Interviewer: How does a binder grip a patch of helices and loops where charged side chains surround a few greasy ones? That is the problem at this site on pyrrolidone-carboxylate peptidase.

The target sequence is: MRTLVTGFGPFLTVTDNPSQRLAEGSGRPFEVLEVSYAAADAFLASLDPERFDTLLMLGVAKGRELPTPELYARNWRGDTPDVQGKSLPGPIEPSEPLLIESTLWDPHLLADLEVSLNLHTSLDAGSYLCNYASYRALRMFPKKRIGFLHVPPFEKLPQDRQADLLAAVLQKIEA

The starting nanobody is: QVQLQESGGGLVQPGGSLRLSCAASGTSIDKYALGWYRQAPGKERELVASILSNGVTSYAESVEGRFTISRDNVKNTLYLQMNSLKPEDTAMYYCRDKNDGSWGQGTQVTVSS

Designer: All structures and binding effects here are predicted by computation, not measured. Numbering runs sequentially along each chain, without an antibody scheme.

Interviewer: The first trial is N99T, in CDR3, where Asn99 rests against target Pro142. What happens?

Designer: It scores level with the start, which remains the baseline. Thr99 touches target Met140 instead, apparently an even trade.

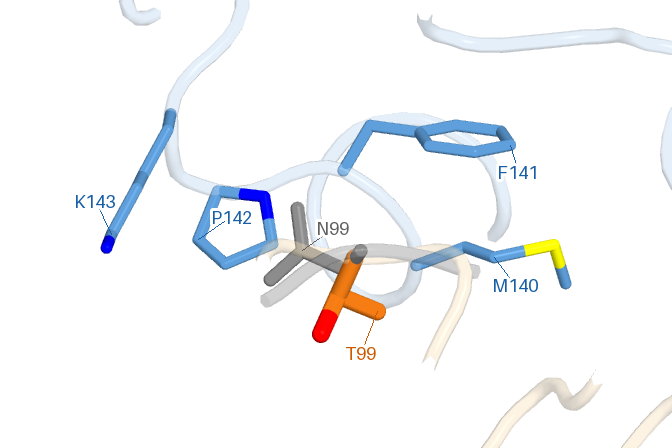
N99T near target Met140 and Pro142, with the old side chain gray, the new one orange and target residues blue. Here and below, any dashes link polar atoms that lie close in one sampled model; the discussion ignores those that don't recur across predictions.

Interviewer: What about L52F, T57A and K98L together? In CDR2, Leu52 lies against target Asp41, Leu44, Ala45 and Met140, while Thr57 grazes Ala45. In CDR3, Lys98 hydrogen-bonds to the target backbone at Leu44, Ala45 and Leu47, and touches Pro49.

Designer: The modelled interaction gets much weaker, with no reliable placement. Leucine cannot replace lysine's hydrogen bonds, and phenylalanine may be too bulky, but these effects cannot be separated.

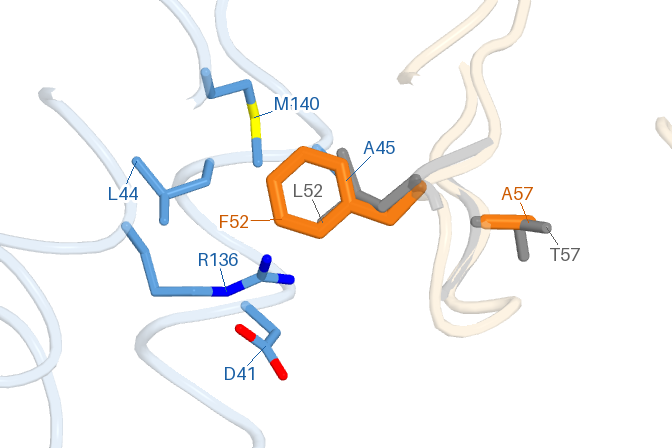
L52F and T57A overlaid on the baseline pose, near target Asp41, Ala45 and Met140.

Interviewer: And A33K, where Ala33 of CDR1 contacts target Met140?

Designer: It scores far below the baseline and yields no convincing complex. Perhaps the new lysine crowds and repels the binder's own Lys98.

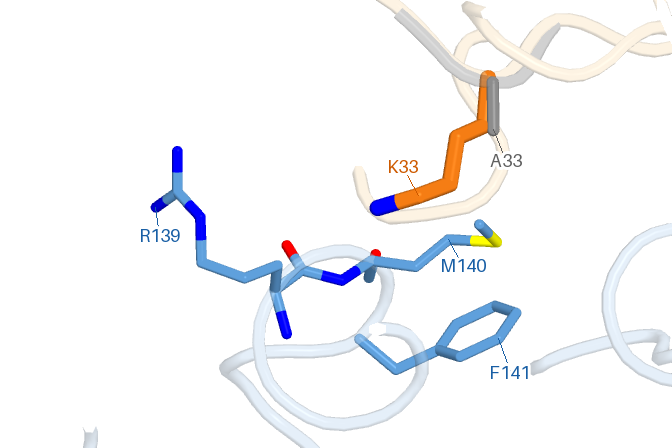
A33K overlaid on the baseline pose, beside target Arg139, Met140 and Phe141.

Interviewer: Gly101 in CDR3 has no consistent target contact. How does G101L fare?

Designer: It is far inferior by the score, and its position is uncertain. Contacts don't explain this; the loop may need glycine's flexibility or small size.

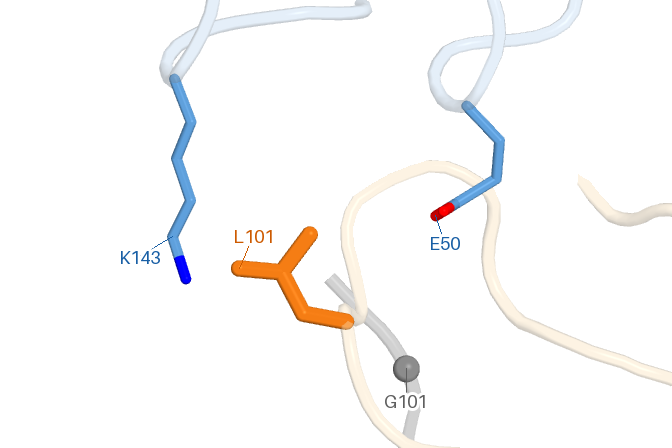
G101L overlaid on the baseline pose, near target Glu50 and Lys143.

Interviewer: Take S58A, K98M and N99Y. Ser58 in CDR2 meets target Ala45 and Ser46, Lys98 holds the target backbone, and Asn99 touches target Pro142.

Designer: The modelled interaction gets far weaker, without a dependable pose. Losing Lys98's hydrogen bonds is a plausible cause, though not isolated here.

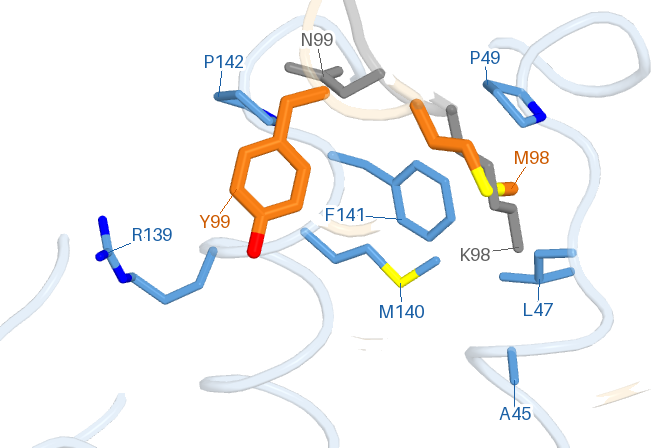
N99Y and K98M with target Ala45, Leu47, Pro49, Arg139 and Pro142.

Interviewer: What does S58I alone do at that contact with target Ala45 and Ser46?

Designer: It scores far below the baseline, with no trustworthy docking. Branched isoleucine probably fits poorly so close to the helix.

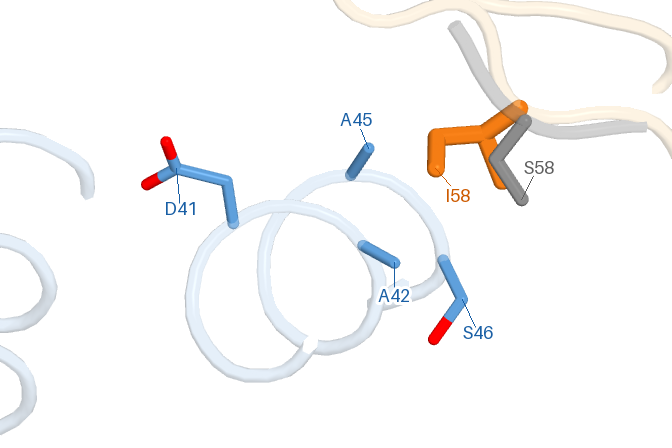
S58I overlaid on the baseline pose, beside target Ala45 and Ser46.

Interviewer: Next come S50T, N54R and D100G. In CDR2, Ser50 hydrogen-bonds to target Ala45's backbone, and Asn54 to target Asp41. Asp100 in CDR3 brushes target Lys143.

Designer: The combination is far inferior by the score, and its placement is unresolved. Arginine might seem suited to aspartate, but enlarging either CDR2 residue could spoil its hydrogen-bond geometry. No single mutation can be blamed.

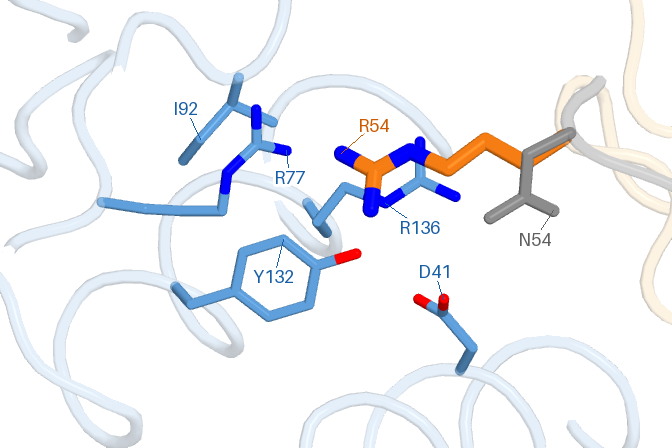
N54R overlaid on the baseline pose, near target Asp41, Tyr132 and Arg136.

Interviewer: How about T57S, where Thr57 only skims target Ala45?

Designer: The score is essentially unchanged, and the baseline stays. Ser57 keeps that faint contact, suggesting threonine's methyl group contributes little.

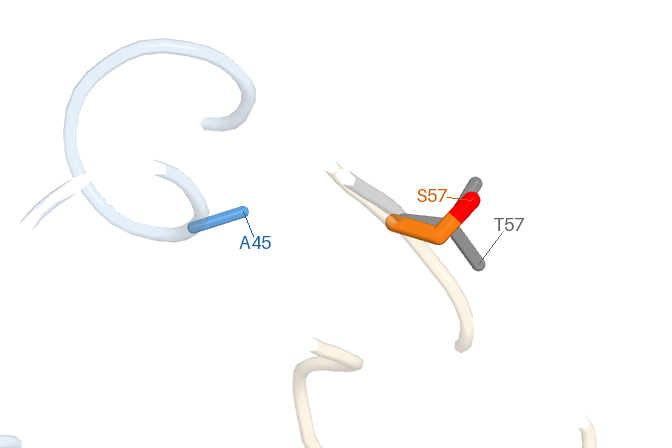
T57S beside target Ala45.

Interviewer: And L52S, replacing the leucine among target Asp41, Leu44, Ala45 and Met140?

Designer: The modelled interaction gets much weaker, and no clear pose emerges. Small, polar serine presumably leaves that largely nonpolar patch uncovered.

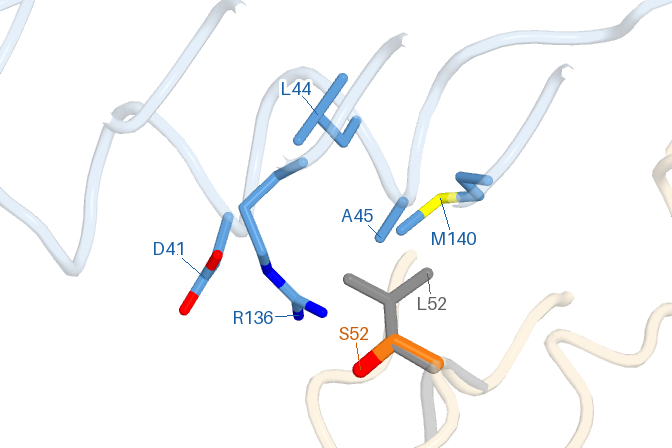
L52S overlaid on the baseline pose, near target Leu44, Ala45 and Met140.

Interviewer: What happens with S58A by itself, opposite target Ala45 and Ser46?

Designer: It scores below the baseline. Ala58 touches the same residues, so the contacts offer no explanation, although serine's hydroxyl may matter.

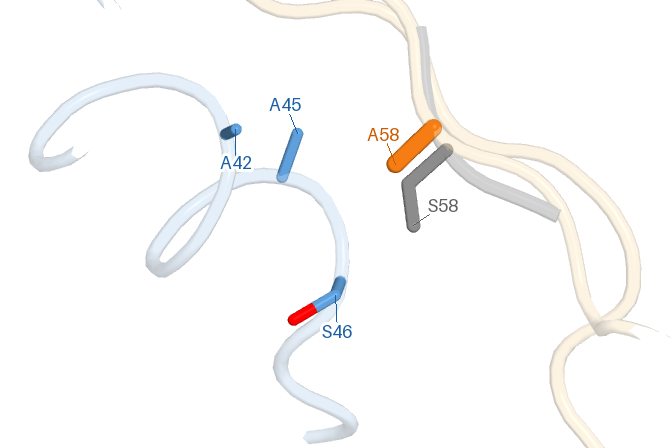
S58A with target Ala42, Ala45 and Ser46.

Interviewer: Now A33K, K98M and N99Y. Ala33 touches target Met140, Lys98 bonds to the target backbone and touches Pro49, and Asn99 meets target Pro142.

Designer: This scores far above the baseline and replaces it. Lys33 takes over the hydrogen bonds to the backbone of target Leu44, Ala45 and Leu47, and lies against Ala45, Met140 and Phe141. Met98 retains target Pro49, while Tyr99 contacts target Arg139 and Pro142. Elsewhere, framework Tyr37 reaches target Glu50, and binder Asp100 gains a backbone hydrogen bond to target Lys143.

A33K alone fares badly, as do K98M and N99Y alongside S58A. The likely lesson is that these backbone carbonyls accommodate exactly one lysine, so the mutations depend on each other.

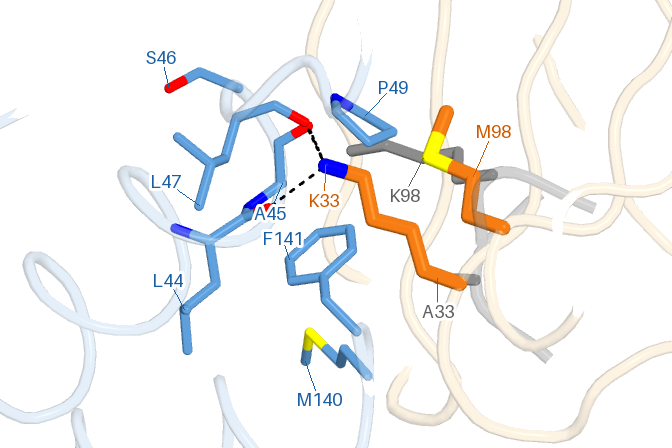
K98M and A33K with target Leu44, Ala45, Leu47, Pro49 and Met140.

Interviewer: From there, consider I29V, K31R and Y99D. In CDR1, Ile29 has no stable target contact and Lys31 grazes target Glu96. Tyr99 leans on target Arg139 and Pro142.

Designer: The modelled interaction gets much weaker. Neither Val29 nor Arg31 engages the target steadily, and Asp99 keeps only Pro142. Placing a charge there may be costly, but the CDR1 mutations could also contribute.

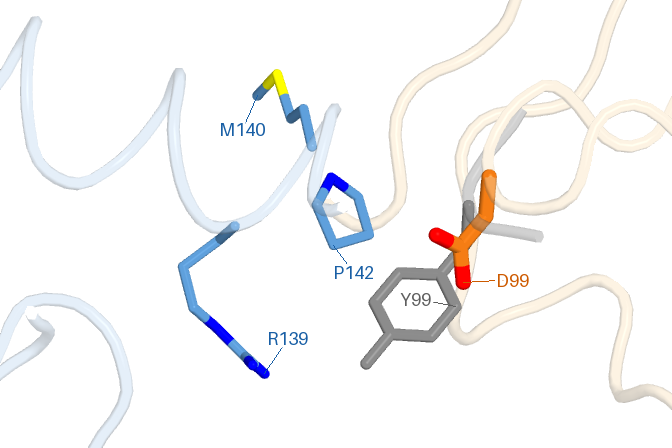
Y99D near target Arg139, Met140 and Pro142.

Interviewer: What about L52V, shortening the side chain against target Asp41, Leu44, Ala45 and Met140?

Designer: By the score it is far inferior. Val52 keeps only Ala45 and Met140, and a new hydrogen bond from binder Asn54 to target Arg136 does not compensate. Reach seems to matter as well as hydrophobicity.

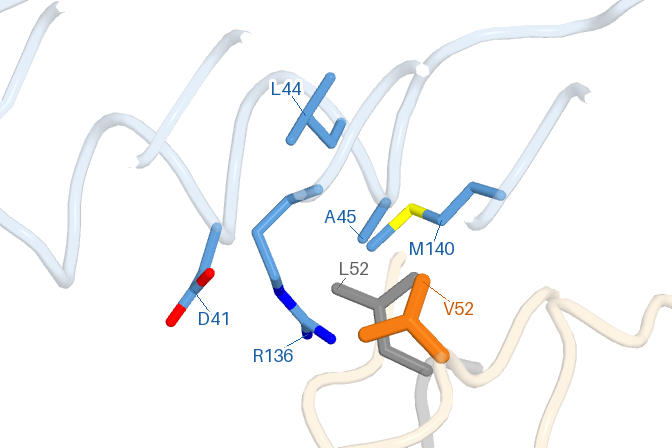
L52V with target Asp41, Leu44, Ala45, Arg136 and Met140.

Interviewer: Ser53 in CDR2 makes a glancing contact with target Arg136. What does S53D do?

Designer: The modelled interaction gets stronger, and the mutation joins the baseline. Asp53 forms a salt bridge with Arg136, so complementary charge probably explains the gain.

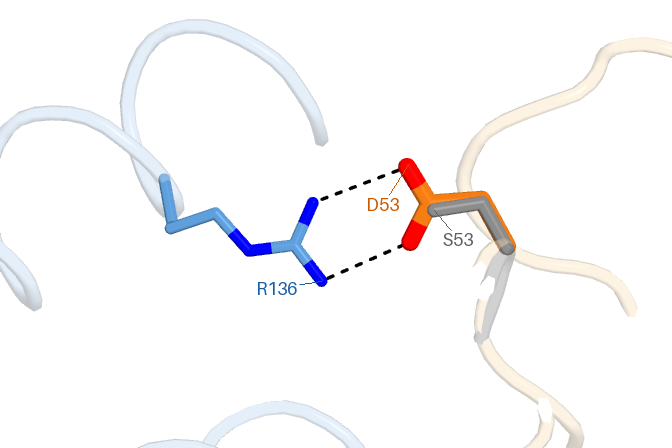
S53D beside target Arg136.

Interviewer: And Y99T? In this baseline, Tyr99 rests on target Pro142.

Designer: It is superior by the score and is carried forward. Thr99 hydrogen-bonds to target Met140's backbone and touches Met140 and Pro142; binder Asp53 now contacts Met140 too. The hydrogen bond probably helps. Threonine makes no such bond in the starting design, where it is neutral, so its value appears to depend on its surroundings.

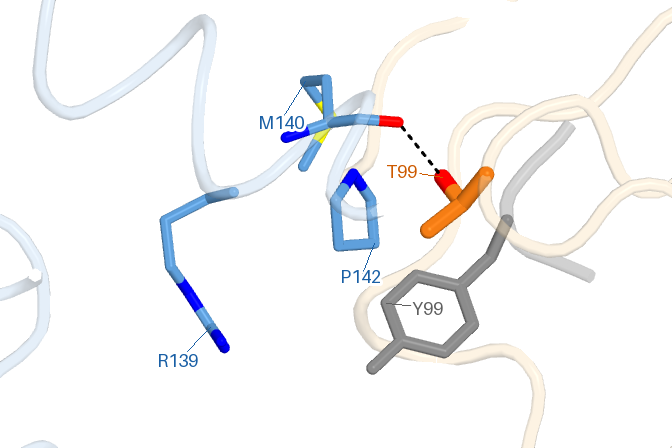
Y99T near target Arg139, Met140 and Pro142.

Interviewer: How does S58M fare, with Ser58 still against target Ala45 and Ser46?

Designer: It scores below the baseline and is dropped. Met58 keeps both contacts, but binder Asp53 loses target Met140, perhaps because the longer side chain shifts CDR2.

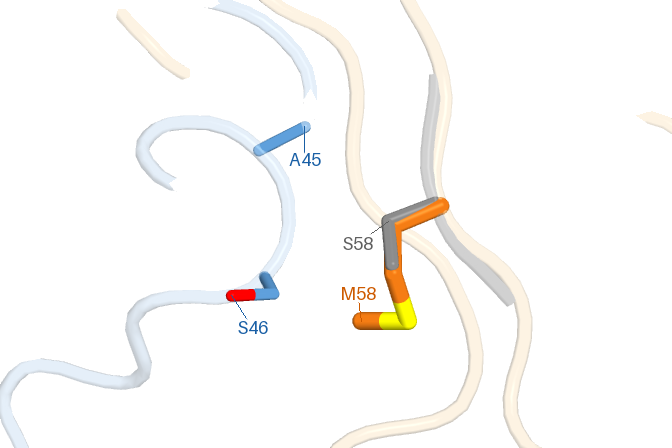
S58M beside target Ala45 and Ser46.

Interviewer: Which design comes out best overall?

Designer: The one carrying A33K, S53D, K98M and N99T. It scores far above the start, with a confidently predicted interface.

Its sequence is: QVQLQESGGGLVQPGGSLRLSCAASGTSIDKYKLGWYRQAPGKERELVASILDNGVTSYAESVEGRFTISRDNVKNTLYLQMNSLKPEDTAMYYCRDMTDGSWGQGTQVTVSS

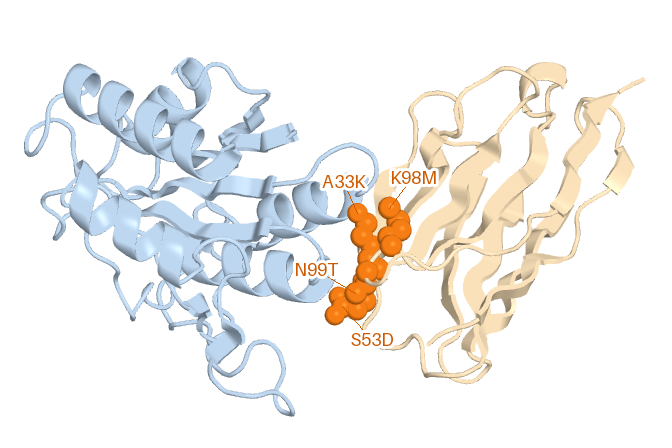
The whole final complex, with the target pale blue, the binder pale orange and side chains differing from the start as orange spheres.

Interviewer: So what does this target want from a binder?

Designer: The predictions favor a single lysine bonding to the backbone of target Leu44, Ala45 and Leu47, best supplied from binder position 33 with methionine at 98. They favor leucine at 52 for the nonpolar patch, aspartate at 53 facing target Arg136, threonine at 99 for target Met140's backbone, and serine at 58 against the helix. The best design also retains hydrogen bonds from its Ser50 and Asn54, and a salt bridge from its Arg96 to target Glu50, though no trial isolates these.

On the binder, the predictions argue against shortening Leu52, replacing Ser58 with a nonpolar residue, putting bulk at Gly101, and having lysine at both 33 and 98, or at neither.